# Substitutions in a nanobody designed against ribonuclease Z

The binder covers a surface of ribonuclease Z from a Flavobacteriales bacterium that comprises an acidic helix with exposed hydrophobic side chains, a short neighbouring strand and adjoining loops. All structures and binding effects described here are computed estimates that await experimental confirmation.

Target sequence, possibly a single domain of the protein: MKIEHSENFVIVKKDTNQLENFIISLETKINNQLRDKNMIIDLLDFSELTSDLLKLFLKLIVICQKSNNSFVIVNNHINLNEVSDEMMVVPTIQEAKDIVEMEIIERELGM

Starting nanobody sequence: DVQLQASGGGSVQAGGSLRLSCVASQNNIEFFVLGWYRQVPGSQRERVALIYKDRTLYAGSVEGRFTISRDNAKNSIYLQMNNLKPEDSAVYYCRASNNREYWGQGTQVTVSS

This is the structural model for those sequences.
């Protein structure tokens, strides 16, 4: 996996690893090196993403929700009407950045 | 290709209101990430409001004053701007994104003190 650090978030890109191995590695990092970070998960290279495969991220979403952090998945192959409401899936990295930055503002204002 | 046509800009006194509209050339805009951005000459384009499914998000500078909405039947996105301030003066652009991003041509908003 490739990790890009920014001031307000980290972008974690899935490489050629299988999705299950990526999830295991990501969970380890979220519990250690990436604790309390707002997360953008770059799945743009994963054309086979389905709503069932998205369920593998639910545990990680809950971890980030408990620490009041954003968790945004980026993929442009899945049909967004198939994504459950508790998941934030957007088609581009720029939308993910915009959402995270606006969510930080919303949390800071208590609204 | 999706074409976006922005309108509703104009001149208004501080404390006034304007409603911006953006019409999309395609239906099914409920499956897009939709938003309004603004730009003052010489500055970068600034995010103002986003709507994604039924979630809306706002820049801190407009929170409580601006409301983004979507009308799927009219293929339209709106920005209701209330209690306008001179610092809200800018060209406002609507944006729609799915696999690609699309921008409207912009509409000028000028708020006089």
């Amino acid at each position: 996996m490739k990790i890009e650090h920014s001031e307000n978030f980290v972008i974690v890109k899935k490489d050629t690893n299988q999705l299950e191995n990526f999830i295991i590695s990501l969970e380890t990092k979220i519990n250690n090196q990436l604790r309390d970070k707002n997360m953008i998960i770059d799945l743009l290279d994963f054309s086979e993403l389905t709503s069932d495969l998205l369920k593998l991220f639910l545990k990680l979403i809950v971890i980030c929700q408990k620490s009041n952090n954003s968790f945004v998945i980026v993929n442009n192959h899945i049909n967004l009407n198939e994504v459950s409401d508790e998941m934030m899936v957007v088609p581009t990295i720029q939308e993910a950045k915009d959402i995270v930055e606006m969510e930080i503002i919303e949390r800071e204002l208590g609204m | 290709d999706v074409q976006l046509q922005a309108s509703g800009g104009g001149s208004v006194q501080a404390g006034g209101s304007l409603r911006l509209s953006c019409v999309a050339s395609q239906n099914n805009i409920e499956f897009f990430v939709l938003g309004w951005y603004r730009q003052v000459p010489g500055s970068q384009r600034e995010r103002v409001a986003l709507i994604y499914k039924d979630r809306t998000l706002y820049a801190g500078s407009v929170e409580g004053r601006f409301t983004i909405s979507r009308d799927n039947a009219k293929n339209s996105i709106y920005l209701q701007m209330n209690n306008l301030k001179p610092e809200d003066s800018a060209v406002y652009y609507c944006r729609a994104s799915n696999n690609r991003e699309y921008w409207g041509q912009g509409t000028q908003v000028t708020v006089s003190s």

Residues are numbered sequentially along each chain, without an antibody numbering scheme. Initially, binder Y37, R47, R55, R95 and S97 make polar contacts with acidic residues of the helix, L50 and L57 cover its hydrophobic patch, and Y52 lies against the strand. Each candidate is made from, and compared with, the parent, meaning the best design so far.

## N98Y

Once N98Y is made, the predicted interaction with the target is undermined. In CDR3, N98 only grazes target P91, and the tyrosine candidate cannot be placed with confidence. The larger ring may be hard to accommodate here, and N98 stays.

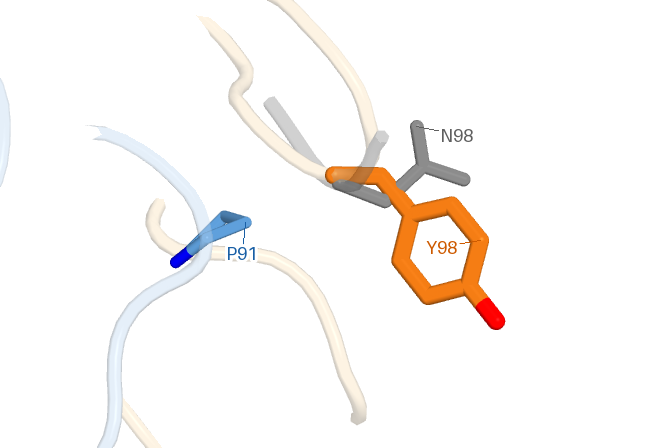
N98Y near target P91, with the old side chain in gray, the new one in orange and the target in blue. Dashes in these pictures mark polar contacts in a single prediction; the text follows the consensus of the predictions, so the two can differ.

## F31Y

For F31Y, computed binding to the target is essentially steady. Either ring at this CDR1 position rests against target N81, and the added hydroxyl finds no hydrogen-bond partner on the target. The parent is kept.

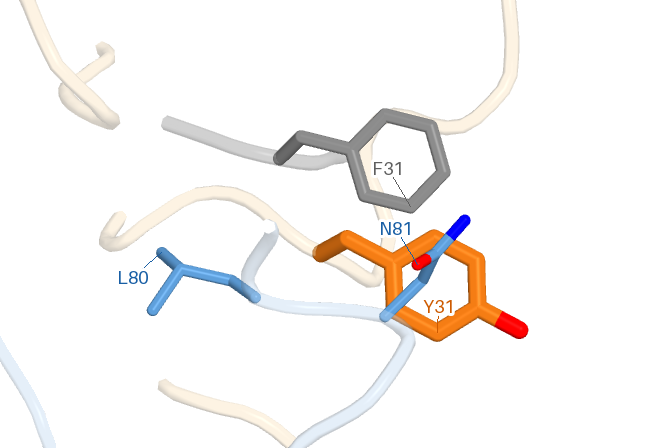
F31Y beside target L80 and N81.

## R100E

The R100E variant is predicted to gain substantial affinity for the target. Neither side chain at this CDR3 position makes a lasting contact, so no direct interaction explains the gain. Elsewhere, binder N99 acquires a hydrogen bond to the backbone of target N76, while binder R47 and R95 settle against target E101 and E95, respectively. The charge reversal may favor a better arrangement of the loop. This candidate becomes the parent.

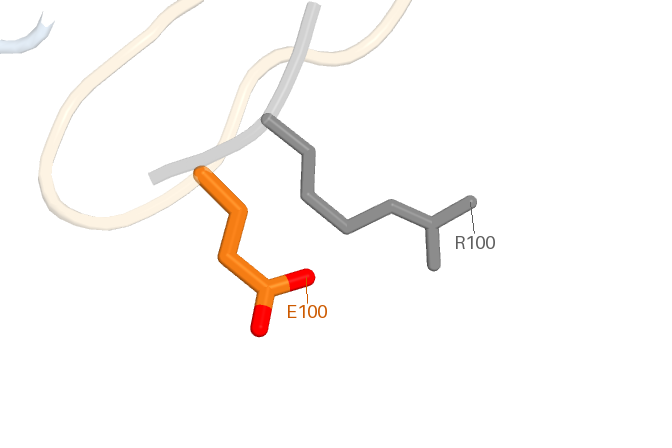
R100E, with no target residue close enough to be drawn.

## V33L

With V33L in place, the binder is expected to underperform the parent. In CDR1, valine touches both target V90 and E95, whereas leucine retains only E95. The longer side chain seems to fit these surroundings less well, although binder K53 gains a hydrogen bond to the backbone of target L80. The substitution is set aside.

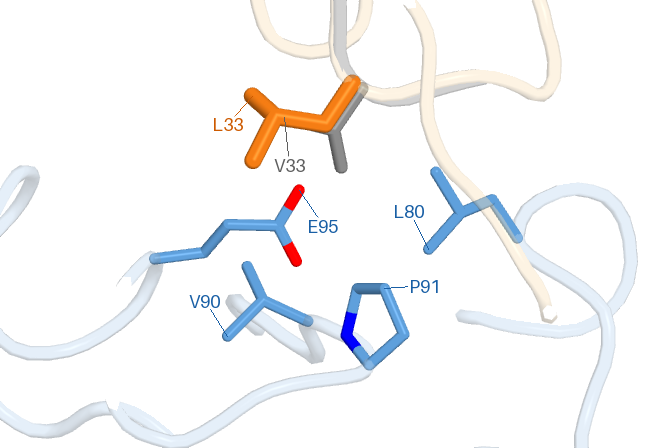
V33L among target L80, V90, P91 and E95.

## E101Y

With E101Y, the modelled binder may well bind the target far less avidly. Binder E101, in CDR3, only brushes target T92, and the tyrosine candidate has no reliable placement. So light a contact does not explain so large a loss. The parent is unchanged.

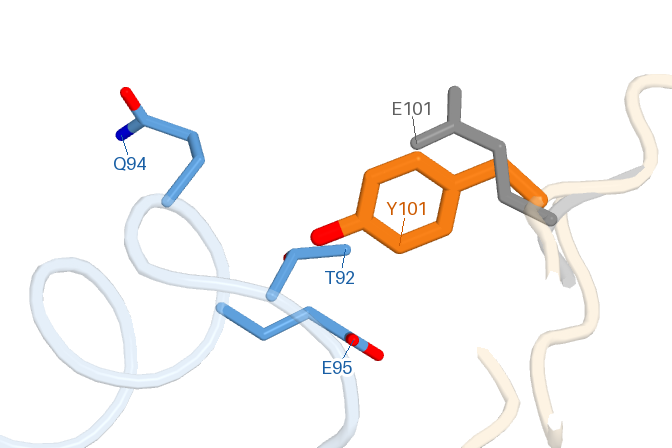
E101Y laid onto the parent's pose, near target T92, Q94 and E95.

## F32Y, L50Y, Y52G and R95L

Together, F32Y, L50Y, Y52G and R95L probably make little difference to predicted binding, although the binder adopts a different pose. Glycine at binder position 52 gives up the tyrosine's contacts with target L80 and M88 to V90, including a hydrogen bond to the V89 backbone. Binder L95 loses the salt bridge to target E95, and Y32 grazes target L109 where F32 grazed L80.

Binder Y50 keeps the leucine's contact with target M102, extends to I105 and hydrogen-bonds to E106. This new hold on the helix may offset the losses, but the individual effects cannot be separated. None of the substitutions is carried forward.

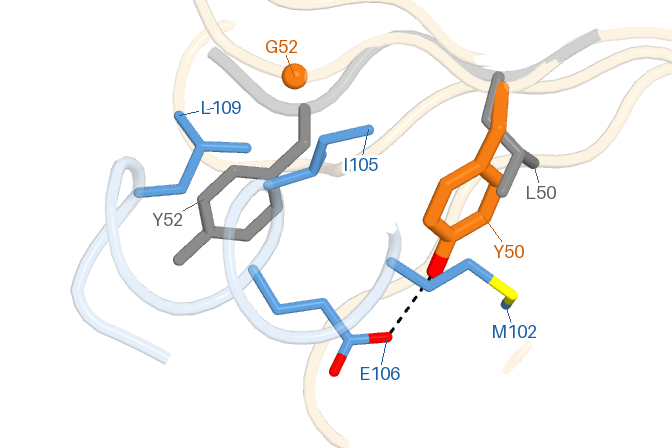
Y52G and L50Y, with the old binder laid onto the new pose, near target M102, I105, E106 and L109.

## T56S

Once T56S is made, the computed interaction is severely undermined. Both side chains at this CDR2 position make only marginal contact with target E106, so the contacts leave the loss unexplained. The branched threonine may help to hold the local backbone between binder R55 and L57, and it is retained.

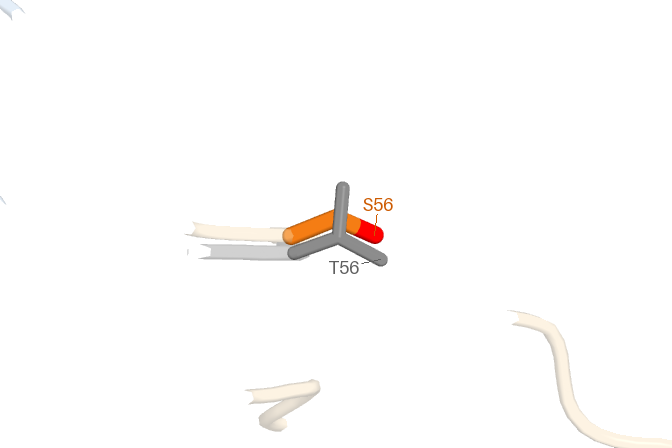
T56S, with no target residue near enough to be shown.

## L50K

For L50K, predicted binding is much lower. Binder L50, in CDR2, lies against target M102, and with lysine no dependable pose emerges. Although acidic residues are nearby, a charged group is probably a poor replacement at this hydrophobic contact. Leucine stays.

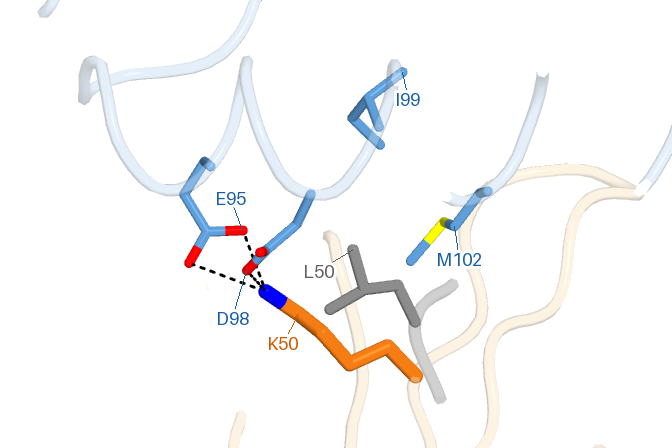
L50K facing target E95, D98, I99 and M102.

## N28F, F31N, N99S and E100Q

The variant carrying N28F, F31N, N99S and E100Q is expected to lose much of the parent's affinity, and its position on the target is uncertain. In the parent, F31 leans on target N81 and N99 hydrogen-bonds to the backbone of target N76, while N28 and E100 have no persistent partners. Losing the ring, shortening the asparagine or removing the charge could each contribute, but none is tested alone. The set is discarded.

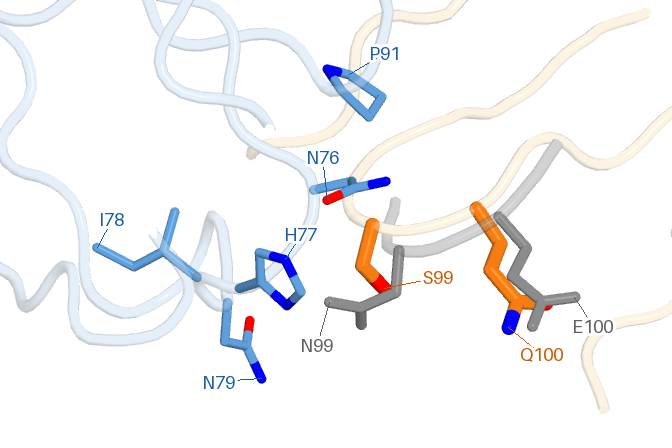
N99S and E100Q near target N76, H77, I78, N79 and P91.

## K53F

With K53F in place, the binder is predicted to fall far short of the parent. This CDR2 lysine forms a salt bridge with target D85 and a hydrogen bond to the backbone of V83. Phenylalanine can supply neither, which probably explains why the candidate cannot be reliably positioned. K53 is retained.

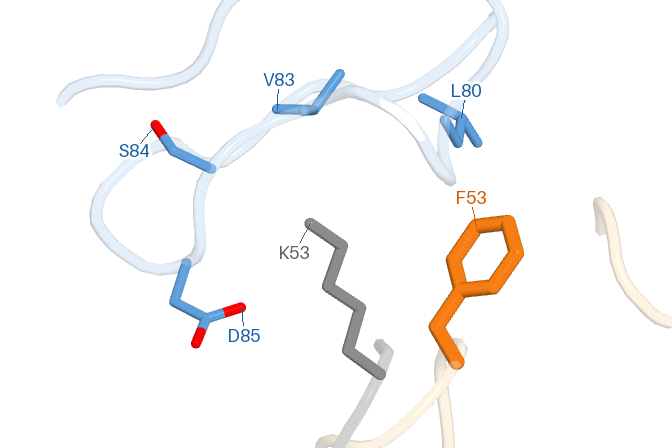
K53F beside target L80, V83, S84 and D85.

## L34V

With L34V, the binder may well bind more avidly, according to the prediction. Neither residue at this CDR1 position steadily contacts the target, which suggests an indirect effect through the binder's own packing. Binder Y37 now presses against target D98, S97 meets target P91, and Y52 gains a hydrogen bond to the backbone of target M87. The salt bridge from binder R47 to target E101 and the hydrogen bond from binder N99 to target N76 are lost. This candidate becomes the parent.

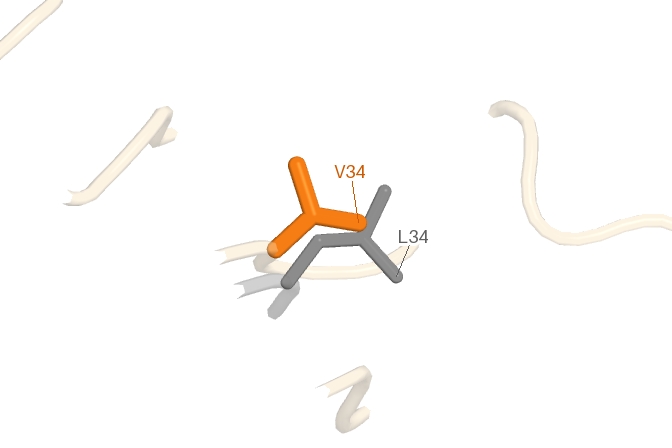
L34V, with no target residue within drawing range.

## V33P, R55F, R95L and E101T

In combination, V33P, R55F, R95L and E101T probably impair binding severely, and the computed pose is unreliable. The set removes the salt bridges from binder R55 to target E103 and E106, and from binder R95 to target E95. It also replaces V33, which touches target E95, and binder E101, which skims target T92. Hydrophobic groups facing carboxylates and a backbone constrained by proline are plausible causes, though neither is isolated. The parent stands.

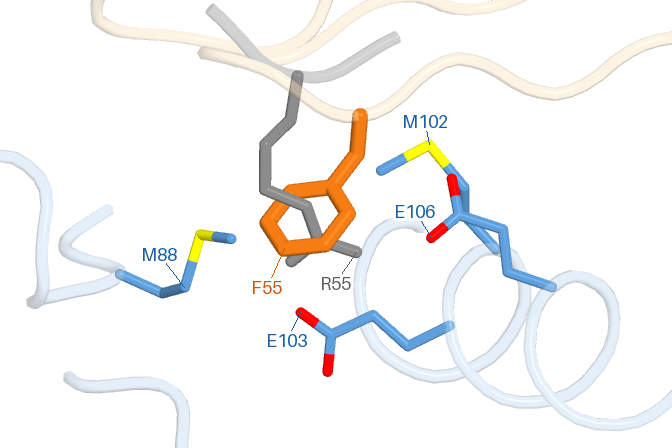
R55F near target M88, M102, E103 and E106.

## R95H

Once R95H is made, the modelled interaction is strengthened. Arginine at this CDR3 position lies along target E95 and forms a salt bridge with it, whereas histidine only just reaches it. Meanwhile, binder R47 regains its salt bridge with target E101, binder L50 reaches target I99, and binder E101 settles against target T92, although binder Y37 sits less closely on target D98. The shorter side chain may let the surrounding interface seat better, outweighing the lost charge pair. H95 is carried forward.

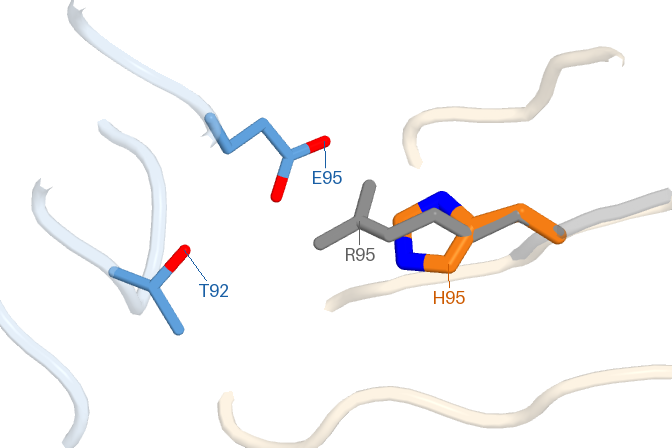
R95H beside target T92 and E95.

## E30N

For E30N, predicted binding is lower. The CDR1 glutamate has no stable partner, and asparagine adds a hydrogen bond to target N81, but binder L50 loses its contact with target I99. A gain at the edge may thus come at the expense of central packing. The substitution is not adopted on its own.

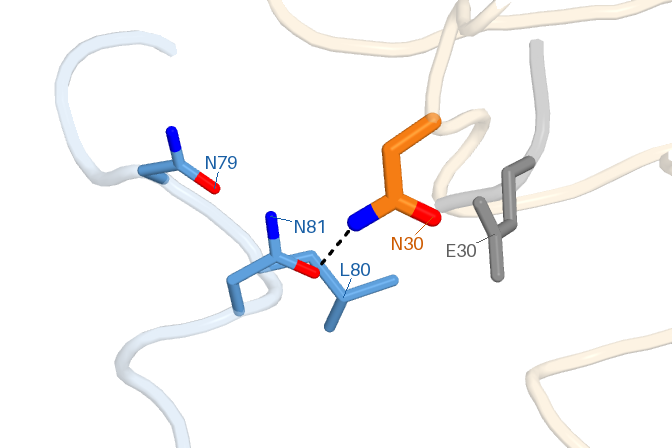
E30N, with the old binder laid onto the new pose, near target N79, L80 and N81.

## E30N, V33L, D54T and E101Y

The variant combining E30N, V33L, D54T and E101Y is predicted to gain affinity. Binder N30 now lightly touches target N81, L33 keeps the valine's contact with target E95, and position 54 in CDR2 remains without a steady partner. Binder Y101 rests on target T92 as the glutamate did, but no longer places a negative charge near target E95.

Binder F32 takes over from F31 at target N81 and also covers L80, and binder Y37 closes on target D98 again. The salt bridge from binder R47 to target E101 and the hydrogen bond from binder Y52 to target M87 disappear.

E30N, V33L and E101Y each fare worse alone, the latter two in an earlier parent, so their effects appear to depend on context. Removing acidic side chains may help against this acidic surface, but no substitution can be singled out here. The whole set enters the parent.

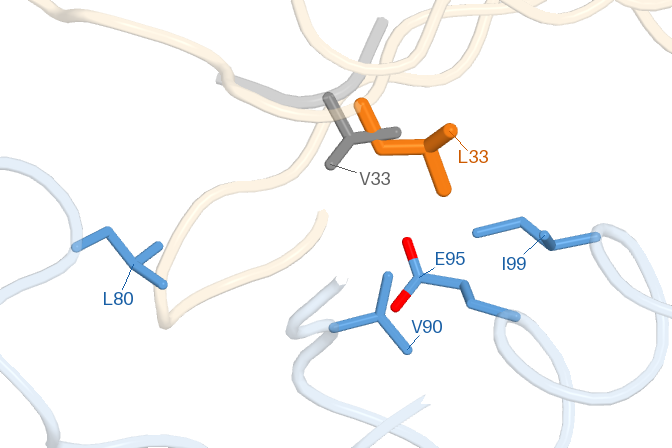
V33L among target L80, V90, E95 and I99.

## N99G

With N99G in place, the binder is expected to underperform the parent by a wide margin. In CDR3, N99 nestles against target N76 and H77 and hydrogen-bonds to the backbone of I78. Glycine only grazes target L80 and P91, and binder S97 also loses its contact with P91. Removing the side chain probably both releases an anchor and loosens the loop, and N99 stays.

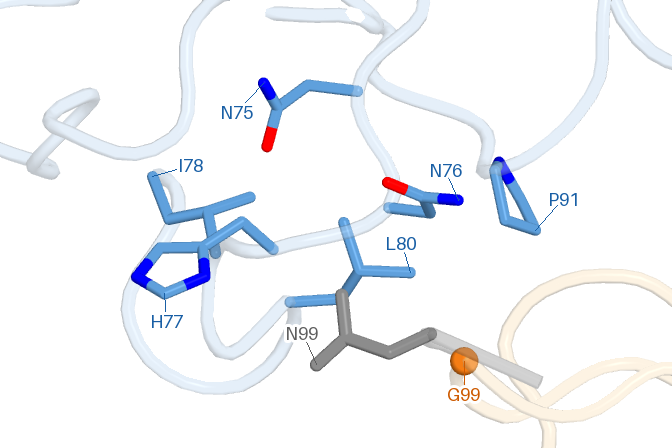
N99G near target N75, N76, H77, I78, L80 and P91.

## F32M

With F32M, the binder may well bind far less avidly, and the prediction yields no trustworthy pose. In CDR1, F32 covers target L80 and N81. Methionine is also hydrophobic, but its flexible chain probably cannot replace the broad, rigid face of the ring. F32 is kept.

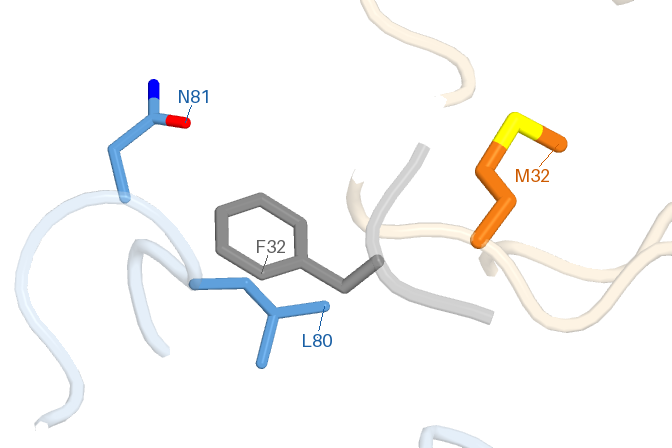
F32M beside target L80 and N81.

## N30E

N30E probably impairs binding in the modelled complex. The faint contact between binder N30 and target N81 vanishes, and binder R55 no longer lies against target E103, although binder K53 gains a hydrogen bond to the backbone of target V83. This reversion isolates position 30: asparagine is preferred in this parent, whereas glutamate is preferred before the accompanying substitutions. N30 stays.

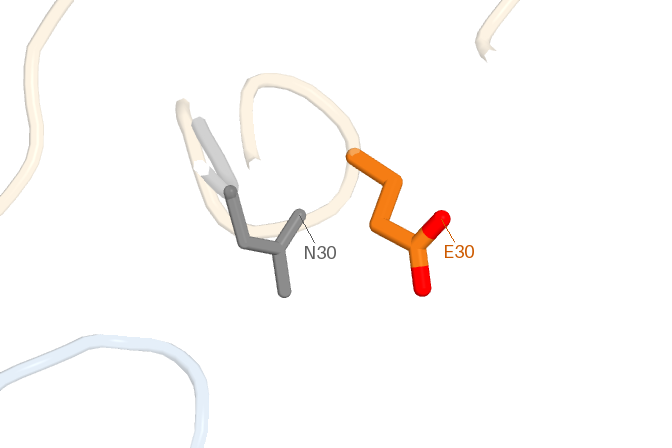
N30E, with the old binder laid onto the new pose and no target residue close enough to be drawn.

## The resulting design and what the target favors

The best design carries E30N, V33L, L34V, D54T, R95H, R100E and E101Y. It is predicted to bind far better than the starting nanobody, with a confidently modelled interface.

Final sequence: DVQLQASGGGSVQAGGSLRLSCVASQNNINFFLVGWYRQVPGSQRERVALIYKTRTLYAGSVEGRFTISRDNAKNSIYLQMNNLKPEDSAVYYCHASNNEYYWGQGTQVTVSS

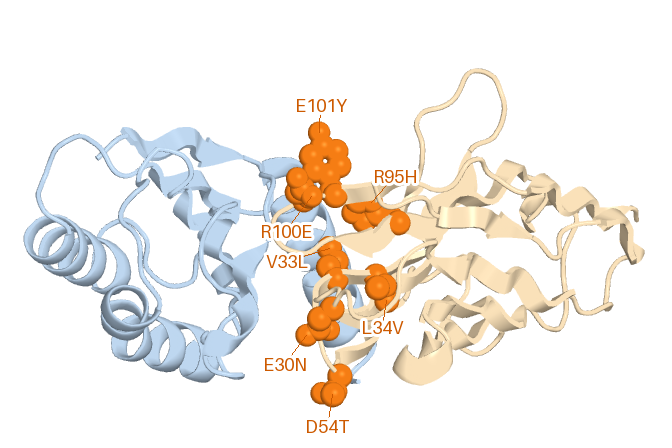
The final complex, with the target in pale blue, the binder in pale orange and side chains that differ from the start as orange spheres.

On the helix, the predictions favor hydrophobic cover flanked by polar partners. Binder L50 and L57 cover target M102, with L50 also reaching I99. Binder R47 and Y37 engage target D98, R55 pairs with target E103 and E106, and H95 and S97 hydrogen-bond to target E95, where the compact histidine is preferred to arginine.

Along the strand and loops, they favor aromatic rings at binder F32, over target L80 and N81, and Y52, over target M88 and V90. They also favor lysine at binder position 53 for target D85, and asparagine at position 99 for the backbone of target I78. Binder V34, T56 and E100 are preferred despite little direct contact, while the choices at positions 30, 33 and 101 appear to depend on the rest of the sequence.

The predictions disfavor lysine at binder position 50, tyrosine at 98, and loss of the ring at 32, the charge at 53 or the side chain at 99. They also argue against adding positive charge indiscriminately: even on this acidic surface, basic residues are favored chiefly where they fit a specific partner.